# Fitting a minibinder to a JAB domain-containing protein

The site on this bacterial JAB domain-containing protein poses a problem of mixed chemistry. Acidic and basic side chains lie among hydrophobic ones, spread over helix, strand and loop, so a binder must cover the nonpolar patches while finding partners for the polar groups it buries. All the structures and outcomes here are model predictions, untested by experiment.

Target sequence: MYVAIECVSESKEYIVCVSKAVLGTWRSLKQEKKQSPEAFGVLIGGQNQNASQFWIEDCTQPLARDVSTRTSFLMQDPRHQRSVDRHFKESKGTSGYLGTWHSHPEQIPSPSHVDLKDWHSCCARNSDRNLIFVIVGISYFCIYHRAGTEFKRIYKDLL

Starting minibinder, 68 residues: RKRMAFLFGPELDYDEEDFEDAESDFIEFEDKDGNEYVLYYVLNKDGKIIALLLYKFINGKYVLVFKL

Computed backbone of the complex, before any changes:
């Protein structure tokens, strides 16, 4: 993995490394026009034992069976699952599902109530791990981590 | 080391050991009436099916219609 950015959280509790390929995908698919459909996908990579360091090695992006509008998405294409499973098998369990990413049409994004509800569902479905979530705005991207029953922004930086 | 993740459907309660060296795939198929399906399955290291999820494509959405 070629790391493009090392994201150290404000509290310094978390480090999130983002690969060059993933950052390139976010820059390519960011929602520059308010009427453009949301871009989205799953985050794939590794984490250390105590879930304080994350390596976002790869990500998926919208696929043919997915549905999206300018304000919503339904990630349902089986190839998202296939991609996660392939990484997990090929890495012998060290790389896998880390969470999700999606775009917002504003410069500095923040999660909607719908986003937060979706993130809770993602966490409940995979309660064995700590997930991270990324929102990609036009100028900034933001990383969120679950803190108790809420999601806290652990990082914000220029895209 | 983490277990395999499930991106869709309900929370599934599997032992972490069962996912060691597990194989997964999906099969797309149609029935005689043209309904589209996706079958997702996971085999453990002994070749036993430990997850089986069948989805039917209805009105643009995959709907879970059977699980093991």
């Amino acid at each position: 993995m070629y790391v493009a950015i090392e994201c150290v959280s404000e509290s310094k509790e978390y480090i999130v490394c983002v690969s060059k390929a993933v950052l390139g995908t976010w820059r390519s698919l960011k929602q520059e026009k308010k009427q453009s459909p949301e871009a989205f996908g799953v985050l794939i990579g590794g984490q250390n034992q105590n879930a304080s360091q994350f390596w976002i090695e790869d990500c998926t992006q919208p696929l043919a069976r997915d549905v999206s509008t300018r304000t919503s998405f339904l990630m349902q294409d089986p190839r998202h699952q296939r991609s996660v499973d392939r990484h997990f098998k090929e890495s012998k369990g060290t790389s896998g599902y880390l969470g999700t990413w999606h775009s917002h049409p504003e410069q500095i994004p923040s999660p909607s109530h719908v986003d937060l509800k979706d993130w809770h569902s993602c966490c409940a479905r995979n309660s064995d791990r700590n997930l991270i979530f990324v929102i990609v705005g036009i100028s900034y991207f933001c990383i969120y981590h679950r803190a108790g029953t809420e999601f806290k922004r652990i990082y914000k930086d220029l895209l | 080391r983490k277990r395999m993740a499930f991106l869709f459907g309900p929370e599934l309660d599997y032992d972490e050991e069962d996912f060691e060296d597990a194989e997964s795939d999906f099969i797309e198929f149609e029935d005689k009436d043209g309904n589209e399906y996706v079958l997702y399955y996971v085999l453990n290291k002994d070749g036993k099916i430990i997850a089986l999820l069948l989805y039917k494509f209805i009105n643009g959405k995959y709907v879970l219609v059977f699980k093991l």

The binder's N-terminal loop sets Leu7 among the target's Val42, His80, Gln81, Val84 and Tyr97, and makes backbone hydrogen bonds to target Gln81, Arg125, Asn126 and Arg129. Its strands lie against the target's Arg65, Gln76 and the helix beginning around Pro78. Each mutant is made from the current lead and compared with it.

## The N-terminal loop and the strands beside it

The first mutant combines Met4Pro, Phe26Leu and Gly60Glu, and the modelled interface improves. In the N-terminal loop, Pro4 gives up methionine's packing on target Asp85 and Phe88. On strand 1, Leu26 keeps phenylalanine's contacts with target Pro78 and Arg82, adding Gln81 and a backbone hydrogen bond to Arg82. Glu60, in a later loop, retains the backbone bond to target Gln76. Binder Glu28 gains a salt bridge to target Arg82, while binder Phe8 and Glu11 lose contacts. Leucine may fit the helix better, but its effect is not isolated. This becomes the current lead.

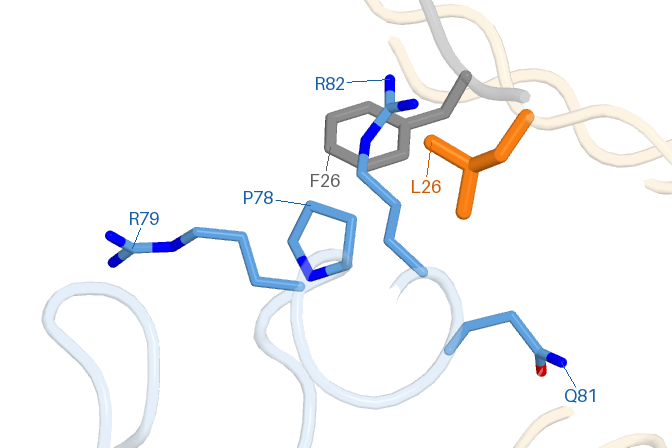
Phe26Leu beside Pro78, Gln81 and Arg82, with the old side chain gray, the new one orange and target residues blue. Here and below, any dashes link polar atoms that lie close in one sampled model; some don't hold up in repeat predictions, and the text doesn't count them.

With Gly9Pro, Ser24Pro and Tyr62Trp, the modelled interface deteriorates sharply, and no reliable pose emerges. In the lead, loop residue Gly9 hydrogen-bonds through its backbone to target Arg125, and Ser24 on strand 1 bonds to target Asp85. Proline restricts the backbone and has neither an amide hydrogen nor a hydroxyl. Tryptophan may also crowd the place on strand 4 where Tyr62 meets target Arg65, Gln76 and Pro78.

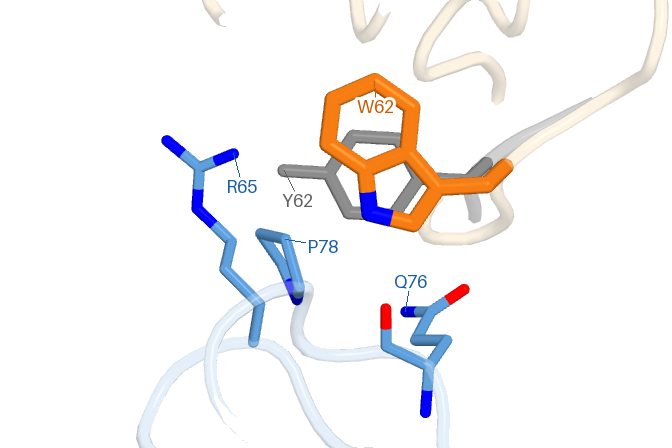
Tyr62Trp laid onto the lead's pose, near target Arg65, Gln76 and Pro78.

Ala5Asp, Phe19Tyr, Tyr55Trp and Phe57Trp together improve the modelled interface. Loop residue Asp5 keeps alanine's contacts with target Gln81 and Tyr97, and adds packing on Val84, a hydrogen bond to the Tyr97 backbone and a salt bridge to Arg129. These plausibly outweigh its proximity to the target's acidic Asp85. Positions 19 (loop) and 55 (strand 3) have no steady target contact before or after, and Trp57, also on strand 3, packs on target Arg65 as phenylalanine did. Binder Arg1 now reaches target Phe88 and Arg129, while binder Arg3 loses a salt bridge and Ser24 its hydrogen bond. All four substitutions are carried forward, with no separate measure of each.

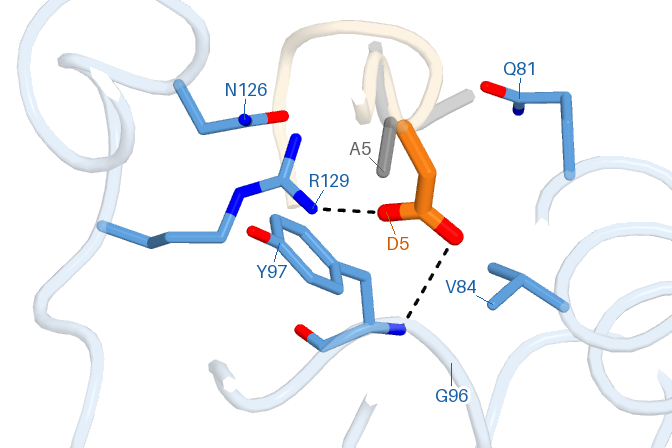
Ala5Asp among target Gln81, Val84, Tyr97 and Arg129.

## The Leu7 pocket and the N-terminal tip

The combination of Arg1Val, Leu7Thr, Glu36Gln and Tyr62Val causes a large deterioration in the modelled interface, leaving the pose uncertain. Threonine is shorter and more polar than Leu7, and probably underfills the pocket around target Val42, Val84 and Tyr97. Gln36, on strand 2, cannot keep glutamate's salt bridge to target Arg65, and the valines lack the reach of Arg1 and Tyr62.

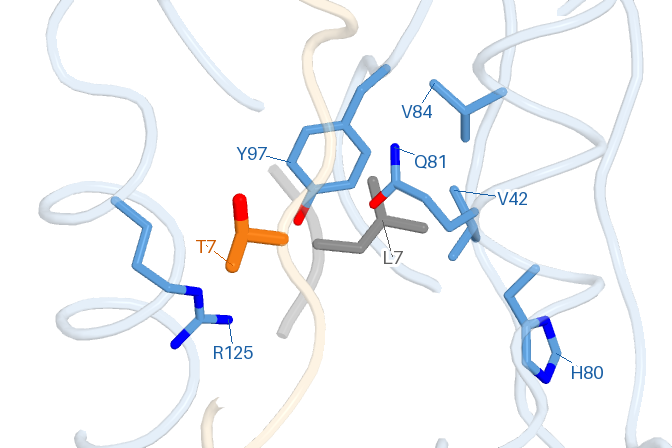
Leu7Thr amid target Val42, His80, Gln81, Val84 and Tyr97.

When Arg1Glu, Arg3Phe, Phe8Leu and Glu36Leu are combined, the modelled interface deteriorates badly and has no dependable geometry. Glu1 might be expected to suit the target's nearby Arg129, but any benefit is hidden. The other changes put at risk Arg3's hydrogen bond to target Ser127, Phe8's packing on target Gln76 and Glu36's salt bridge.

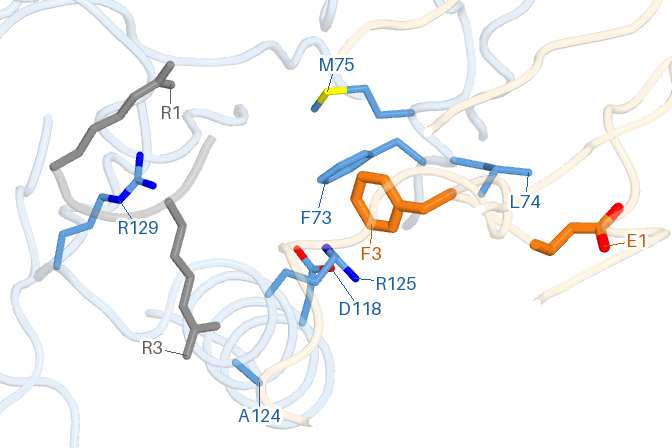
Arg3Phe and Arg1Glu overlaid on the lead's pose, with target Phe73, Leu74, Arg125 and Arg129.

Next come Lys2Tyr, Pro4Ser, Tyr14Glu and Tyr62Pro, and the modelled interface deteriorates severely. The binder cannot be placed with confidence. In the lead, Lys2 packs on target Asp128 and bonds to it through the backbone, whereas Pro4 only grazes the target and loop residue Tyr14 makes no steady contact. Pro62 is a likely culprit, since it removes the tyrosine's ring and hydroxyl and could distort strand 4 where it bonds to target Gln76.

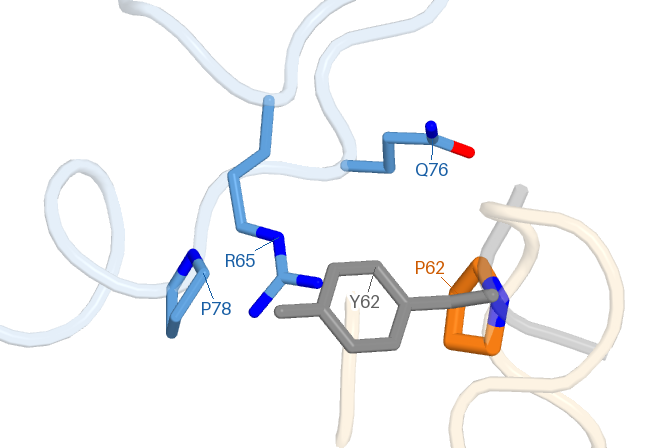
Tyr62Pro next to target Arg65, Gln76 and Pro78.

Arg1Gln, Lys2Ser, Arg3Thr and Glu11Asp also make the modelled interface deteriorate greatly, with no trustworthy pose. They strip the positive side chains from the tip that lies along target Ser127, Asp128 and Arg129, and shorten loop residue Glu11, which packs on target Ala124. Backbone bonds could in principle survive, so the long basic side chains may help position the tip near the acidic Asp128.

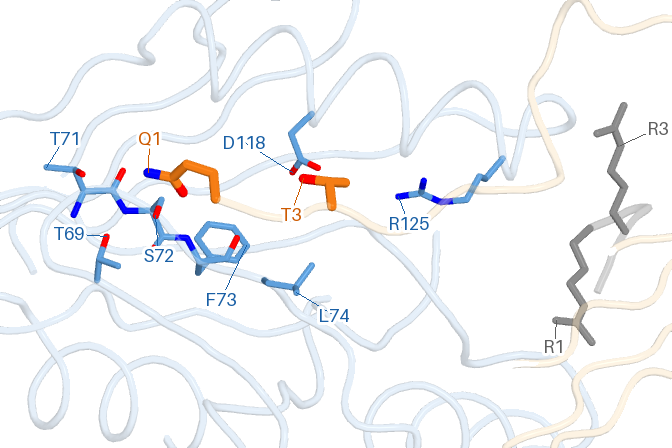
Arg1Gln and Arg3Thr superimposed on the lead's pose, with target Ser72, Phe73, Leu74 and Arg125.

## The target helix and the loop around Phe8

A steep deterioration of the modelled interface follows Pro10Ala, Glu11Lys and Glu28His. No pose is well defined. Histidine, usually neutral, is a poor substitute for Glu28 on strand 1, which packs on target Pro78 and pairs with Arg82. Lys11 brings positive charge toward the target's Arg125, and replacing Pro10, which only brushes that arginine, may loosen the loop.

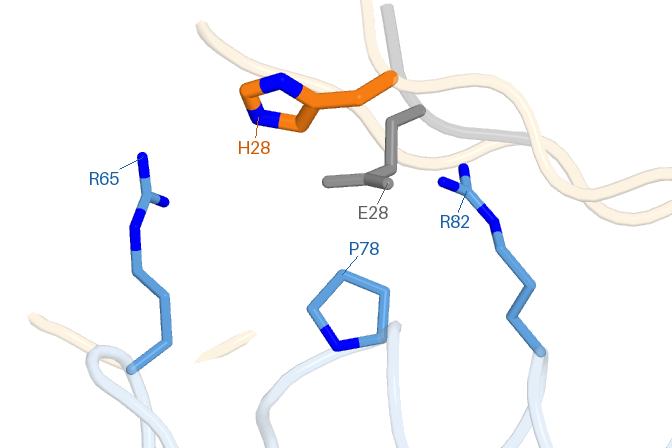
Glu28His with target Arg65, Pro78 and Arg82.

For Leu7Phe, Glu11Pro and Trp57Phe, the modelled interface deteriorates heavily and the pose becomes unreliable. Phe57 already packed on target Arg65 in an earlier lead, so suspicion falls more on the loop. A rigid ring may not fit leucine's place between target Val42 and Tyr97, and Pro11 could redirect the chain beside target Ala124.

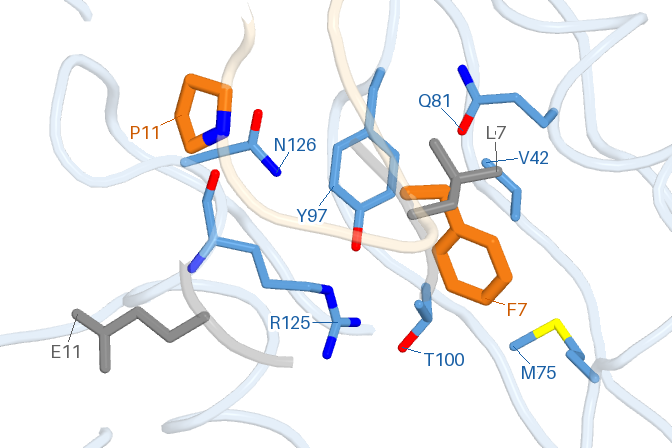
Leu7Phe and Glu11Pro near target Val42, Gln81, Tyr97 and Arg125.

Phe8Ile, Glu28Asp and Lys61Arg make the modelled interface deteriorate markedly. Here the new contacts can be read. Ile8 loses phenylalanine's packing on target Gln76 and merely skims Gln81 and Arg125. Asp28 keeps the salt bridge to target Arg82 but no longer packs on Pro78. On strand 4, Arg61 trades a faint touch on target Gln76 for packing on Leu74. At the tip, binder Arg3 regains its salt bridge to target Asp128, but both it and Lys2 lose their backbone bonds to that residue. Retaining charge pairs seems insufficient when packing and backbone bonds slip.

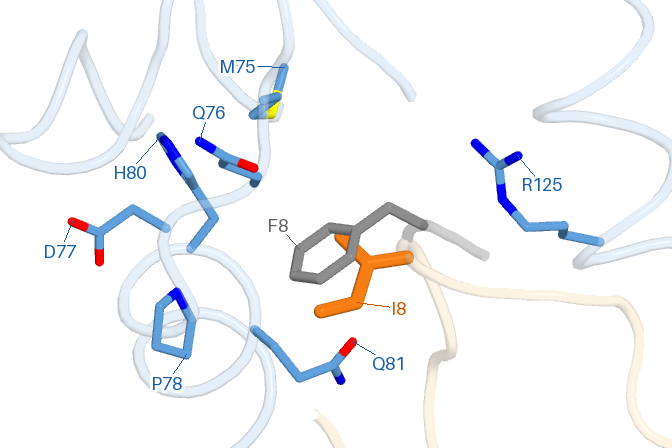
Phe8Ile beside target Met75, Gln76, Gln81 and Arg125.

The mutant carrying Leu7Tyr, Phe8Asp and Glu11Asp deteriorates drastically at the modelled interface, with no credible pose. Tyr7 would push a larger ring and a hydroxyl into leucine's largely nonpolar pocket. Asp8 replaces the aromatic surface against target Gln76 with a negative charge near Asp77, and Asp11 may fall short of target Ala124.

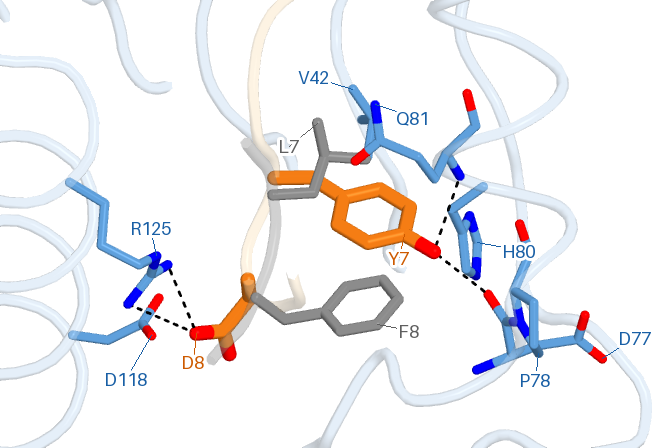
Leu7Tyr and Phe8Asp with target Val42, Asp77, His80 and Gln81.

## The Arg65 contact and the flanking loops

Glu11Asp, Leu26Val, Glu36Gln and Trp57Phe are each chemically conservative, and together the modelled interface deteriorates substantially. Its geometry is left unresolved. Val26 has less reach than leucine toward target Pro78 and Gln81, while target Arg65 is offered a neutral amide and a smaller ring in place of Glu36 and Trp57. Modest losses may be adding up.

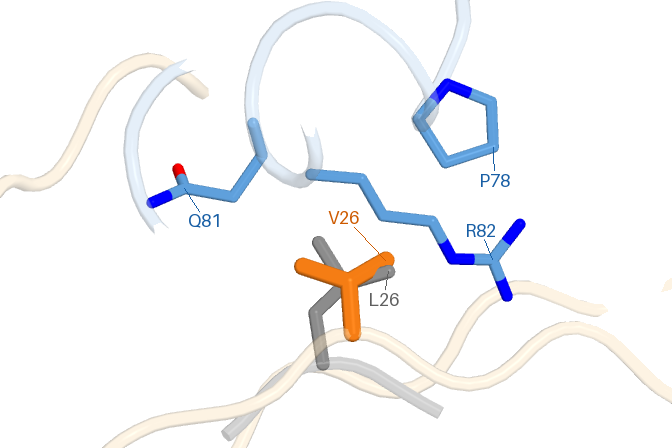
Leu26Val facing target Pro78, Gln81 and Arg82.

With Arg3His, Pro4Gln and Trp57Tyr, the modelled interface deteriorates by a wide margin and no pose is convincing. Histidine is shorter than Arg3, which bonds to target Ser127 and packs on Asp128. Gln4 removes proline's restraint from the same stretch, perhaps unsettling its backbone bonds, and Tyr57 offers target Arg65 less aromatic surface.

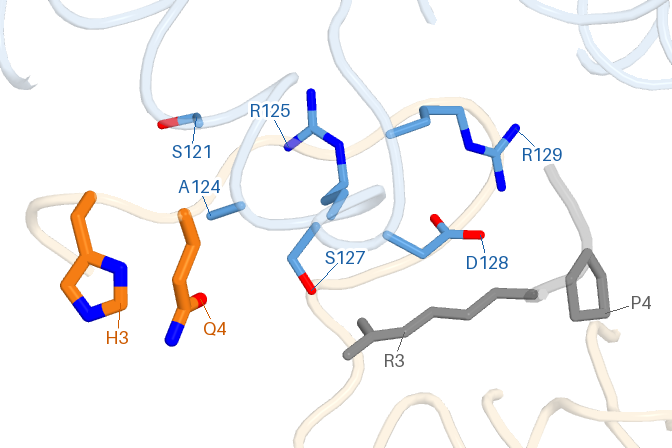
Arg3His and Pro4Gln placed on the lead's pose, near target Ser127, Asp128 and Arg129.

The modelled interface deteriorates strongly with Arg1Glu, Glu28Asp and Glu36Asp, again without a dependable pose. The aspartates keep their charge but have less reach toward target Arg82 and Arg65. Glu1 removes the like-charge pairing with target Arg129, yet may forfeit arginine's packing on Phe88 and be repelled by Asp128. Charge matching alone does not explain this result.

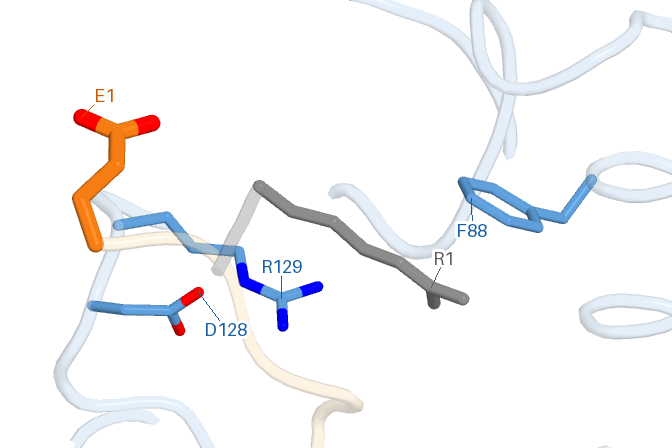
Arg1Glu set onto the lead's pose, beside target Phe88, Asp128 and Arg129.

Leu7Ile, Glu11Tyr and Glu36Ile bring a major deterioration of the modelled interface, and the binder's placement is uncertain. Isoleucine matches leucine in size but branches nearer the backbone, so shape may matter in the pocket by target Val42 and Tyr97. However, Tyr11 also adds bulk by target Ala124, and Ile36 cannot form the salt bridge to target Arg65.

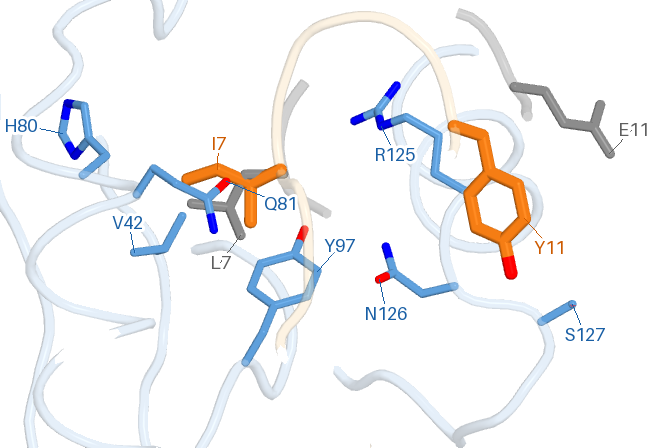
Leu7Ile and Glu11Tyr with target Val42, Tyr97, Arg125 and Ser127.

Under Phe6Asn, Tyr14Gln and Trp57Tyr, the modelled interface deteriorates considerably. In the N-terminal loop, Asn6 keeps the backbone bond to target Asn126 but loses phenylalanine's packing on Arg125, and binder Gly9 loses its backbone bond to that arginine. Tyr57 leaves target Arg65 and scarcely reaches Gln76, while position 14 still has no steady contact. Binder Phe8 gains packing on target Asp77, Pro78 and Gln81, apparently too little to compensate. Aromatic rings often stack well on arginine, and losing both such contacts is a plausible cause.

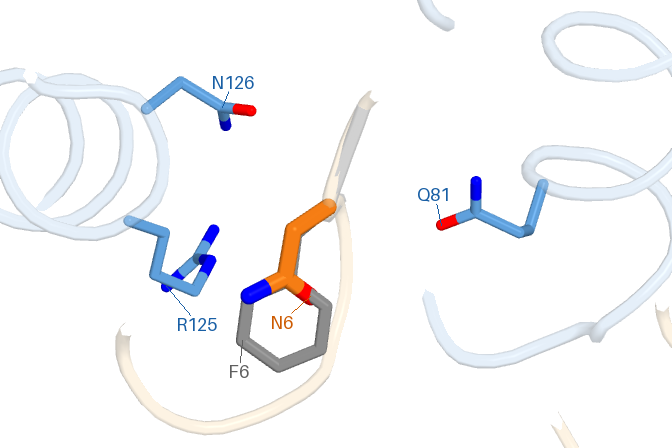
Phe6Asn next to target Gln81, Arg125 and Asn126.

## What this surface asks of a binder

The best design comes from the third mutant and carries Met4Pro, Ala5Asp, Phe19Tyr, Phe26Leu, Tyr55Trp, Phe57Trp and Gly60Glu. Its modelled interface is confidently predicted and greatly improved over the start.

Final sequence: RKRPDFLFGPELDYDEEDYEDAESDLIEFEDKDGNEYVLYYVLNKDGKIIALLLWKWINEKYVLVFKL

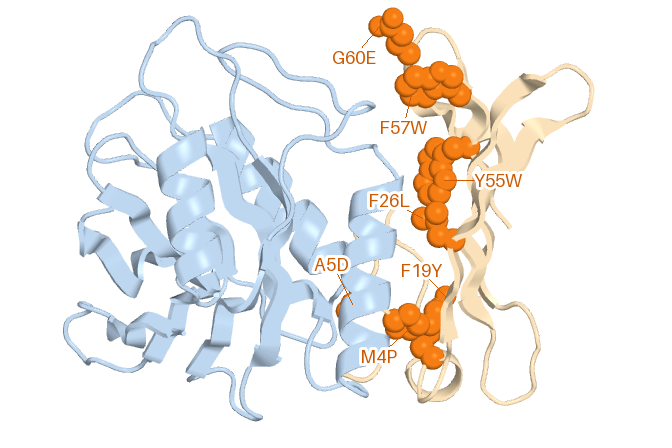
The whole final complex, target pale blue and binder pale orange, with side chains that differ from the start as orange spheres.

Every mutant changes several positions, so individual preferences remain inferences. The predictions favor an N-terminal loop held by backbone hydrogen bonds, with Leu7 filling the pocket at target Val42, Val84 and Tyr97. Around it they favor long basic side chains at binder positions 1 to 3, Asp5 pairing with target Arg129, aromatic rings at 6 and 8 against target Arg125 and Gln76, and glycine at 9.

On the strands, they favor Leu26 and Glu28 against the target's Pro78 and Arg82 helix, with Glu36, Trp57 and Tyr62 around target Arg65. The changes to avoid, by these predictions, are reshaping Leu7, shortening or neutralizing those glutamates, stripping charge from the tip, removing rings that rest on target arginines, and putting proline at binder positions 9 or 62, where the backbone bonds to the target.